The starting design is a helical minibinder of 79 residues that lies against a phage tail protein from Halomonas, mainly through its fourth helix.

Target: MAFRIDRYESEKFTAGKWVGIEENSHLKVAYKGNHEYLDHLMAVEKKYQRKYGNVLTADQSLTLHCEAIALGLLKDWDNVGVNGETTAYTPELGTLALKQNPMLMEFVLAQANNLGRFDRDTPDSKSAAAEQE

Starting binder: SLKDIFSSDKVKKFVKKFVDEVIEKKMNKEEAEKLAEKVKEEFKKELEKNYPHLSKQEIRIAVNYLAFIMYFALLLLLN

The two are predicted to dock like this:
């Protein structure tokens, strides 16, 4: 087989690809190496540095990264509940969810770090789940 | 670049050193946070020495990334 230079769907690096987290819930997660995530991280870090100074508390450092992740990596969710009700994704809700749910944070980061998910031959989880019924 | 630092063995080695010491010495939250501050300063000096082309903001981001991983590890260890 020839080496494939078109292996990855690069536009999905920033837009994200869907992955299942529970039976009927999905997250849309971008690749950690995408340029827009880095831009968000730099902007959020500058905001925190201006507000709190150069030395952040543990809570501020955690919240900073939750916010950057919610803007640049966790792009959307489906069938995700807050206080017993499902809700549309917003970066504000994503920040709180990531901060309050360490396992969600760990999962999102693992998916964002997995370059194989963005291979052109790897199906989107929502599309694959829908086809299986 | 920051991407190289985030994926490098340097971050992993600093995190492992931190986690191993917290476990070995059975540190409480306050002791572990003090160690984390020392590890952050060591990492900052490492970056300044070995990556002199990084801006001040890039160094802050890299140090805060290490801090984020260490604090996240503490949440998992102390629960």
């Amino acid at each position: 087989m020839a080496f494939r230079i078109d292996r990855y769907e690069s536009e999905k690096f920033t837009a994200g690809k869907w992955v299942g987290i529970e039976e009927n819930s999905h997250l849309k997660v971008a690749y950690k190496g995408n340029h827009e995530y880095l831009d968000h991280l730099m902007a959020v870090e500058k905001k925190y540095q201006r507000k709190y100074g150069n030395v952040l508390t543990a809570d501020q450092s955690l919240t900073l990264h939750c916010e950057a992740i919610a803007l640049g990596l966790l792009k959307d969710w489906d069938n995700v509940g807050v206080n017993g009700e499902t809700t549309a994704y917003t970066p504000e809700l994503g920040t709180l969810a990531l901060k309050q749910n360490p396992m969600l944070m760990e999962f999102v980061l693992a998916q964002a770090n997995n370059l194989g998910r963005f291979d052109r031959d790897t199906p989107d989880s929502k599309s694959a789940a829908a086809e299986q019924e | 670049s920051l991407k190289d630092i985030f994926s490098s063995d340097k971050v992993k080695k600093f995190v492992k050193k931190f986690v191993d010491e917290v476990i070995e010495k059975k540190m409480n939250k306050e002791e572990a946070e003090k160690l984390a501050e020392k590890v952050k300063e060591e990492f900052k000096k490492e970056l300044e020495k070995n990556y002199p082309h990084l801006s001040k903001q890039e160094i802050r981001i890299a140090v805060n990334y290490l801090a984020f991983i260490m604090y996240f590890a503490l949440l998992l260890l102390l629960n």

Early in that helix, binder Gln57, Arg60 and Ile61 gather around target Glu45. Further along, binder Phe68 rests on target Leu62, His65, Met105 and Leu109, flanked by the binder's Tyr65, Tyr71 and Phe72. The first helix adds contacts through Lys3 and Phe6. All structures and outcomes here are computed, not measured.

Each step edits the incumbent, the best binder so far. Edited residues always belong to the binder, and the residues they touch to the target.

Step 1 combines Ser7→Ala, Lys40→Tyr and Gln57→Asp. Ser7 has no steady partner, Lys40 grazes target Leu56, and Gln57 hydrogen-bonds to Glu45 and the Met42 backbone. With only these differences, would binding stay the same?

Prediction: No, it would decrease. No reliable pose emerges. Asp57 may be repelled by target Glu45, though any of the edits could contribute.

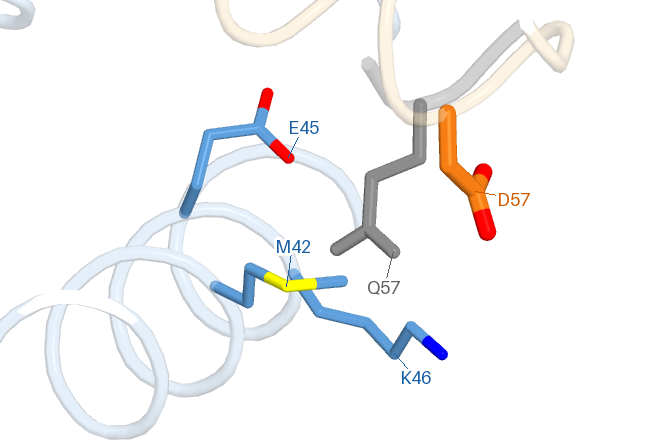
Gln57→Asp beside target Met42, Glu45 and Lys46, with the old side chain gray, the new one orange and target residues blue. The close-ups each come from a single predicted structure, whose polar contacts are dashed; the text counts only contacts that most of the models share.

Step 2 tries Glu33→Arg, Asn64→Met and Tyr65→Arg. Glu33 makes no lasting contact, Asn64 skims several target residues, including Leu56 and Ser61, and Tyr65 leans on His65. Do these edits compromise binding?

Prediction: Yes, binding is compromised. The variant cannot be placed with confidence, so contacts don't reveal which edit is responsible.

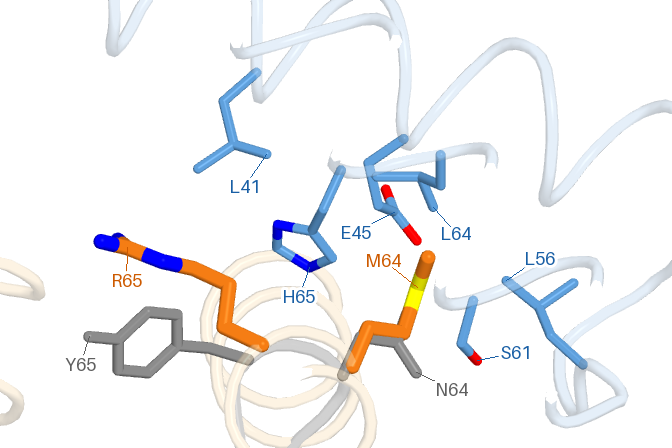
Asn64→Met and Tyr65→Arg, laid onto the earlier pose, near target Leu56, Ser61 and His65.

Step 3 brings Gln57→Asn, Asn64→Phe and Leu76→Ala. Gln57 bonds to target Met42 and Glu45, Asn64 touches only lightly, and Leu76 has no regular partner. Would this variant lose grip?

Prediction: Yes, its grip would loosen, and its placement is uncertain. The shorter Asn57 may miss glutamine's partners, or Phe64 may crowd the interface.

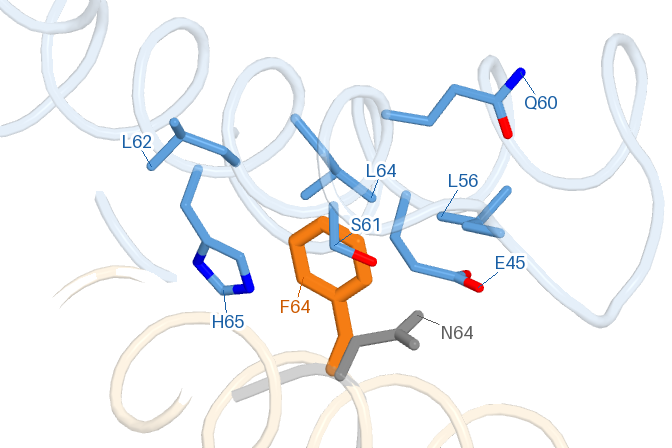
Asn64→Phe, laid onto the earlier pose, near target Leu56, Ser61 and His65.

Step 4 makes Gln57→Leu alone, replacing the amide that bonds to target Met42 and Glu45. Should we consider it a downgrade?

Prediction: Yes, a downgrade, with no dependable pose. Leucine is similar in size but its side chain cannot hydrogen-bond, which suggests that polar contacts matter here.

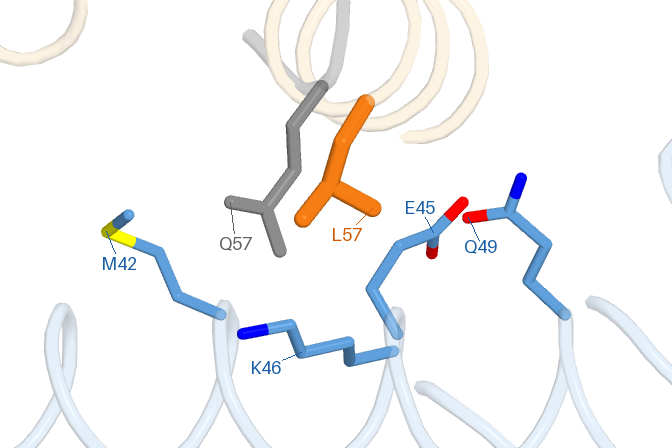
Gln57→Leu beside target Met42, Glu45, Lys46 and Gln49.

Step 5 pairs Ala36→Ile with Gln57→Arg. Ala36, in the third helix, has no steady contact, while Gln57 holds target Met42 and Glu45. What verdict would you give?

Prediction: Favourable; binding goes up sharply, and both edits enter the incumbent. Arg57 keeps the Met42 backbone bond and forms a salt bridge with Glu45, while Ile36 reaches Ala58. Binder Asn64 settles against target Leu56, though Ile61 leaves Leu41. A positive hydrogen-bond donor plausibly suits the acidic site, but Ile36 may share the credit.

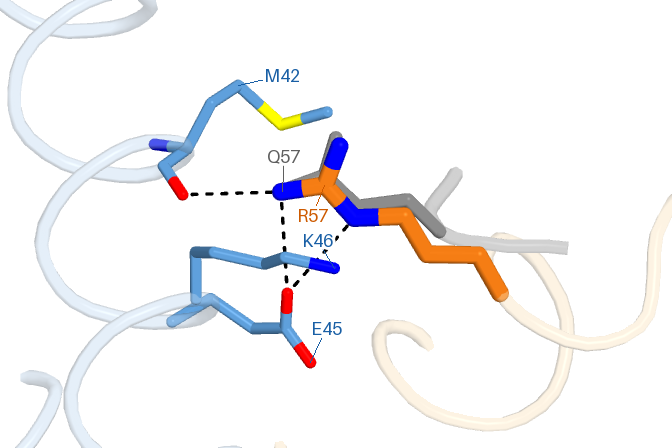
Gln57→Arg beside target Met42, Glu45 and Lys46.

Step 6 is Arg60→Thr. Arg60 forms a salt bridge with target Glu45 and lies along Gln49 and Asn54. If this were the only difference, would binding remain the same?

Prediction: No, it would fall steeply. No convincing pose remains, probably because short, neutral threonine supplies neither the charge nor the reach.

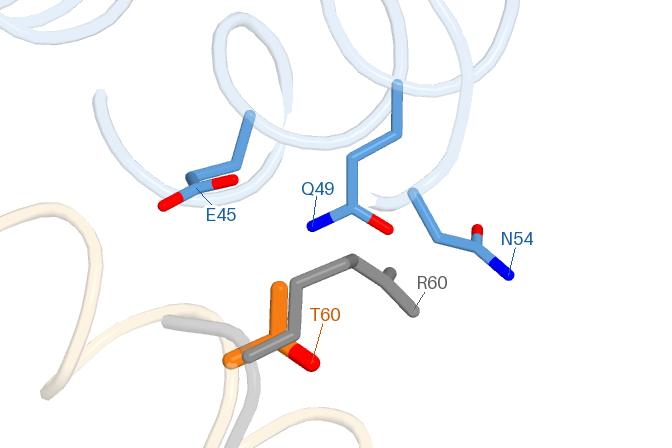
Arg60→Thr beside target Glu45, Gln49 and Asn54.

Step 7 is Phe72→Leu, late in the fourth helix, where the ring meets target Pro102, Met105 and Glu106. Does it compromise binding?

Prediction: It doesn't; it strengthens it greatly, and the edit is kept. Leu72 retains Pro102 and Met105, while binder Phe68, Leu75 and Leu76 gain contact with target Leu109, Pro102 and Glu106, respectively. The smaller side chain seems to let its neighbours sit closer.

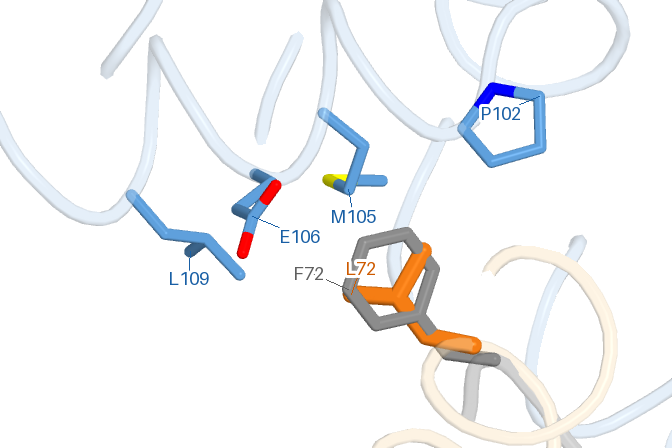
Phe72→Leu among target Pro102, Met105, Glu106 and Leu109.

Step 8 combines Lys3→Tyr, Ile36→Thr and Arg57→Leu. Lys3 now just brushes target Leu38, Ile36 rests on Ala58, and Arg57 engages Met42 and Glu45. Would the variant lose grip?

Prediction: Yes, its grip would loosen badly, leaving no trustworthy pose. Losing Arg57's polar contacts is a likely cause, echoing step 4, although the other edits may add to it.

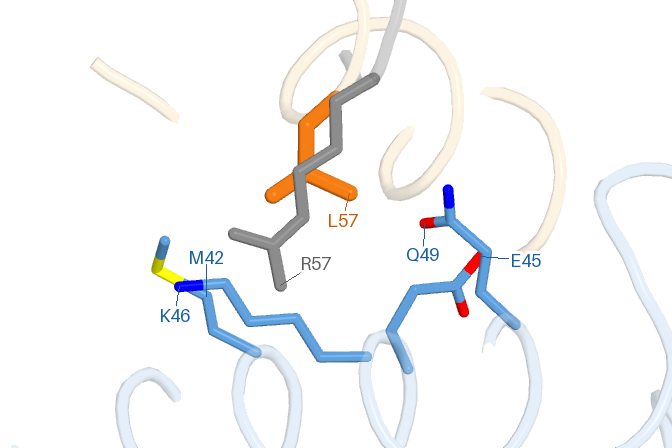
Arg57→Leu beside target Met42, Glu45, Lys46 and Gln49.

Step 9 reverses a charge with Lys56→Glu, at a fourth-helix position without a steady target partner. Is this a downgrade?

Prediction: No, essentially a lateral move, and the incumbent stays. Glu56 finds no partner either, which probably explains the indifference.

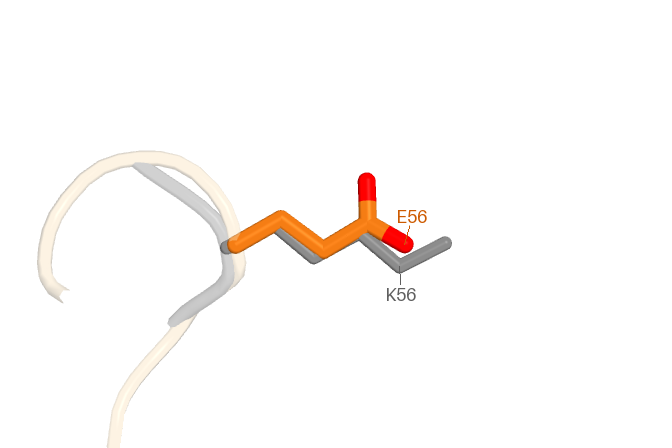
Lys56→Glu, with no target residue close enough to draw.

Step 10 tries Lys40→Val, Leu72→Ile and Leu76→Lys. In the incumbent, Lys40 hydrogen-bonds to the target's Leu56 backbone, and the two leucines together cover Pro102, Met103, Met105 and Glu106. What is the verdict?

Prediction: Unfavourable; binding drops a long way. Val40 loses contact, Ile72 only skims the surface, and Lys76 forms a salt bridge with Glu106 but leaves Pro102 and Met103. The new charge pair apparently cannot repay the combined losses.

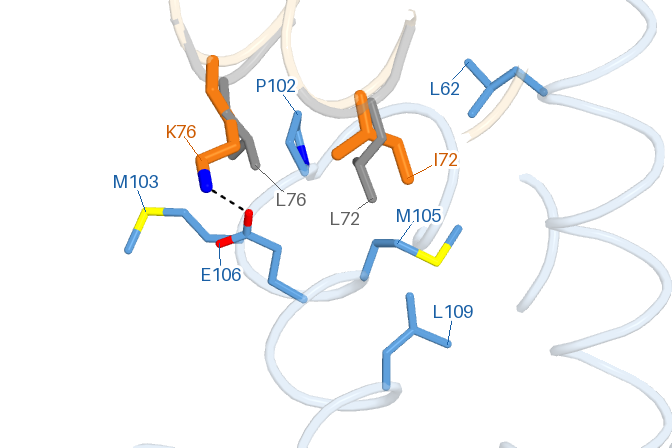
Leu76→Lys and Leu72→Ile near target Pro102, Met103, Met105 and Glu106.

Step 11 brings Phe6→Ile, Lys40→Met and Tyr65→Ser. The old residues meet target Leu41, the Leu56 backbone and His65, respectively. With just these changes, would binding remain the same?

Prediction: Yes, about the same, and none is kept. Ile6 loses contact, Met40 touches only faintly, and Ser65 hydrogen-bonds to His65. New hydrogen bonds from binder Glu37 to the target's Ala58 backbone, and from Asn64 to Ser61, may offset the losses.

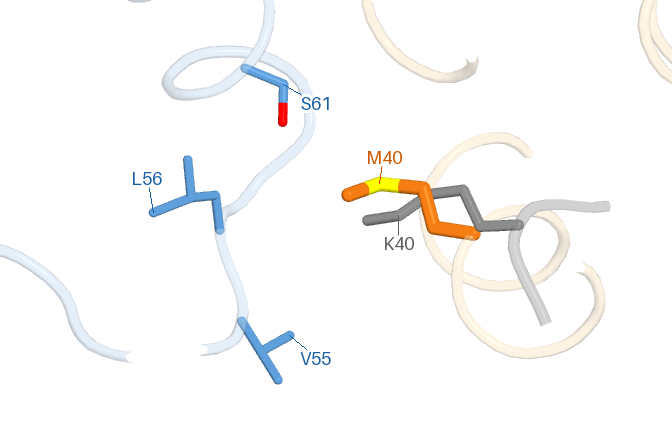
Lys40→Met beside target Val55, Leu56 and Ser61.

Step 12 edits both ends of the chain with Lys3→Met, Ser7→Asp and Asn79→Gln. Lys3 grazes target Leu38, Ser7 lacks a partner, and Asn79 brushes Pro102. Is binding compromised?

Prediction: It isn't; it is strengthened, and all three edits join the incumbent. Met3 nestles against Tyr37 and Leu38, Asp7 forms a salt bridge with Lys32, and Gln79 lies on Met103. A broader interface probably helps, though no single edit can be credited.

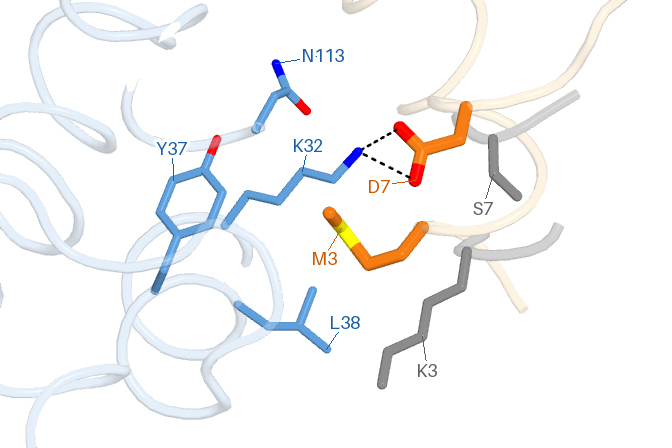
Lys3→Met and Ser7→Asp near target Lys32, Tyr37 and Leu38.

Step 13 makes Tyr65→Ser by itself, replacing the ring that leans on target His65. Would the binder lose grip?

Prediction: Yes, its grip would loosen. Ser65 again hydrogen-bonds to His65, and binder Phe6 slips off target Leu41. The bond seems a poor substitute for ring packing, a cost that the different background in step 11 may mask.

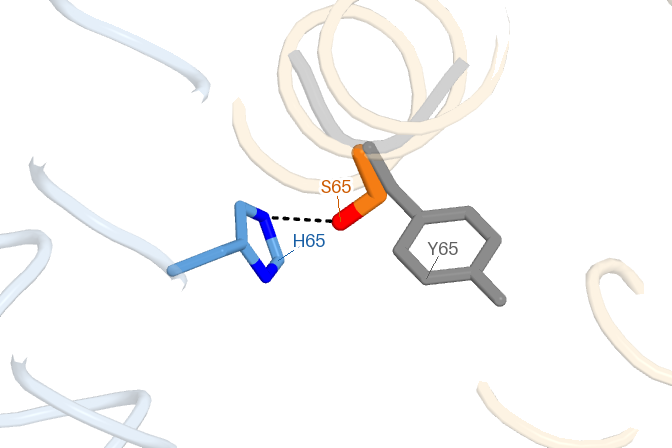
Tyr65→Ser beside target His65.

Step 14 is Tyr71→Phe, which removes the hydroxyl from a ring lying on target Ala58, Asp59 and Leu62. Should it count as a downgrade?

Prediction: No, a lateral move, so Tyr71 stays. Phe71 has the same partners, suggesting that the ring does the work.

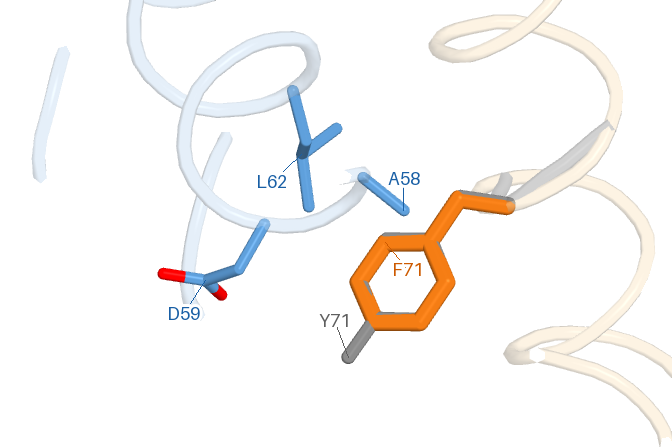
Tyr71→Phe beside target Ala58, Asp59 and Leu62.

Step 15 is Ile61→Thr, at a residue tucked against target Met42 and Glu45. What verdict does it earn?

Prediction: Unfavourable; binding goes down. Thr61 hydrogen-bonds to Glu45 but leaves Met42, and binder Arg60 loses its salt bridge to Glu45. Threonine may compete for that glutamate while offering less nonpolar surface, and new first-helix contacts apparently don't compensate.

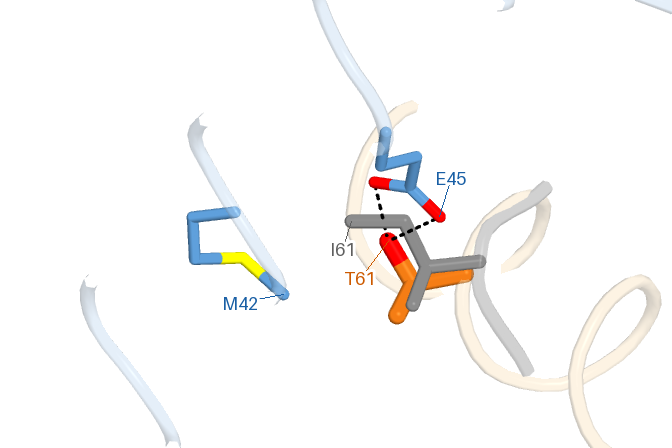
Ile61→Thr beside target Met42 and Glu45.

Step 16 combines Asn64→Tyr, Tyr65→Trp and Phe68→Trp. Asn64 sits on target Leu56, Tyr65 on His65, and Phe68 among residues including Leu62, Ile69, Met105 and Leu109. Would binding be unchanged?

Prediction: No, it would decrease greatly. The binder has no reliable placement, perhaps because three larger side chains overfill the centre of the interface.

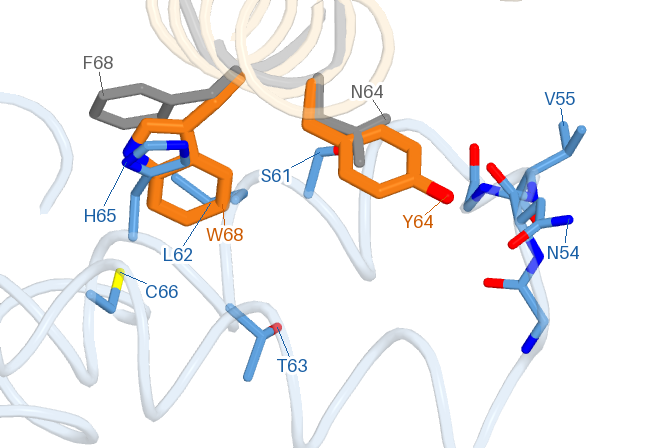
Phe68→Trp and Asn64→Tyr, laid onto the earlier pose, near target Leu56, Ser61, Leu62 and His65.

Step 17 tries Phe6→Val, Asn64→Val and Tyr65→Leu, at residues resting on target Leu41, Leu56 and His65, respectively. Does this compromise binding?

Prediction: Yes, severely, and the pose becomes uncertain. Losing two rings may thin the packing, and valine is a poor helix former, but these effects can't be separated.

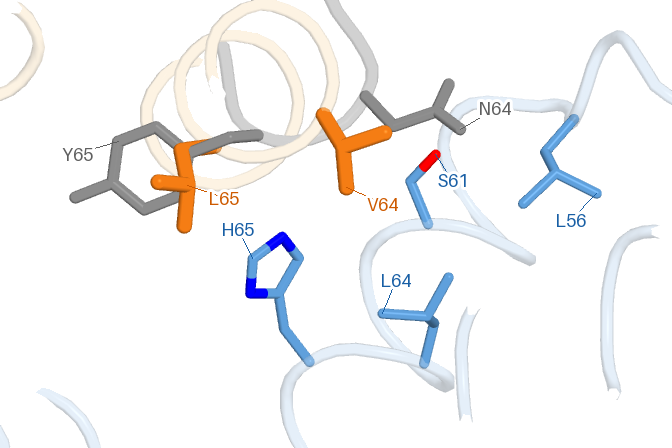
Asn64→Val and Tyr65→Leu near target Leu56, Ser61, Leu64 and His65.

Step 18 makes Asn64→Arg alone, replacing the small amide against target Leu56. Would this variant lose grip?

Prediction: Yes, its grip would loosen greatly. Arg64 keeps Leu56, forms a salt bridge with Glu45, and hydrogen-bonds to Gln49 and the Gly53 and Asn54 backbones. Yet binder Ile36, Lys40 and Phe68 lose their contacts with target Ala58, Leu56 and Ser61, respectively. The long side chain may win its own partners by displacing others.

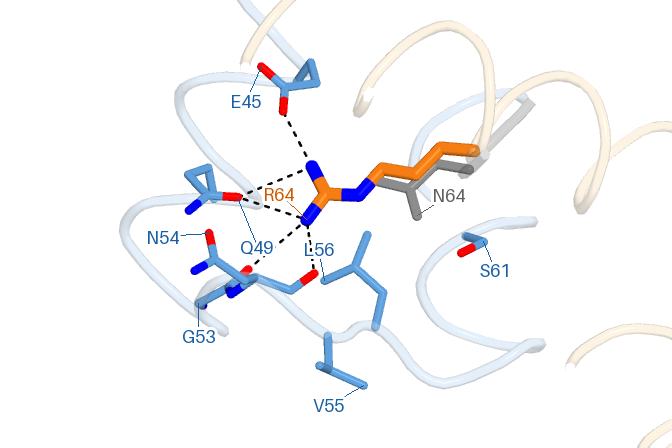
Arg64 from the Asn64→Arg edit among target Glu45, Gln49, Gly53, Asn54 and Leu56.

Step 19 is Glu37→Ser, at a third-helix residue that just brushes target Ala58. Would you call it a downgrade?

Prediction: No, essentially a lateral move, and the incumbent stands. Ser37 has no steady contact, and there is probably little to lose here.

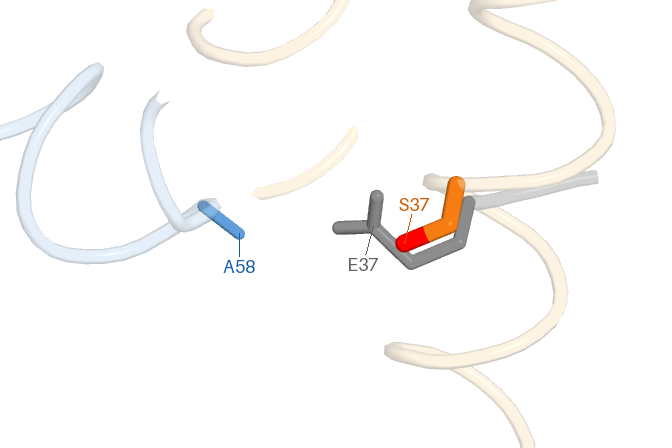
Glu37→Ser near target Ala58.

The best design is the one from step 12, predicted to bind far better than the start, with a confidently modelled interface. It carries Lys3→Met, Ser7→Asp, Ala36→Ile, Gln57→Arg, Phe72→Leu and Asn79→Gln.

Final binder: SLMDIFDSDKVKKFVKKFVDEVIEKKMNKEEAEKLIEKVKEEFKKELEKNYPHLSKREIRIAVNYLAFIMYLALLLLLQ

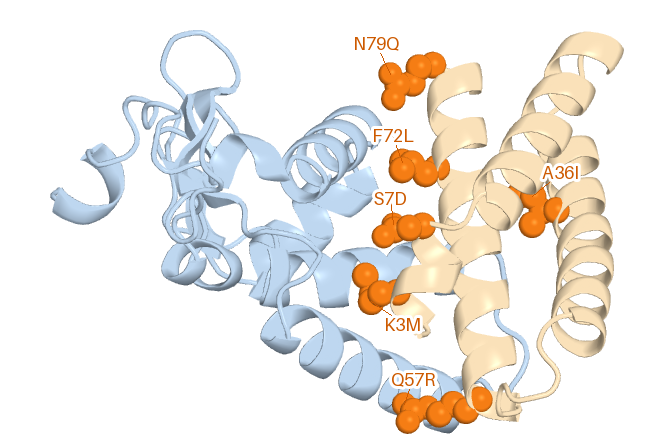
The final complex, with the target pale blue, the binder pale orange and side chains that differ from the start as orange spheres.

The predictions favour a fourth helix that is positive where it meets target Glu45 and nonpolar further along. Around that glutamate, they prefer arginines at binder positions 57 and 60, supported by hydrophobic Ile61. In the middle, they favour the binder's compact Asn64, the rings of Tyr65 and Phe68, and either tyrosine or phenylalanine at 71. Against target Pro102 and its neighbours, leucine is preferred to phenylalanine at binder position 72, alongside Leu75 and Leu76. At the edges, binder Met3, Asp7, Ile36 and Gln79 add contacts, although each arrives with other edits.

The same predictions argue against leucine or an acid at binder position 57, threonine at 60 or 61, and extra bulk at 64. They also discourage buying a new hydrogen bond or salt bridge at the expense of the contacts around it.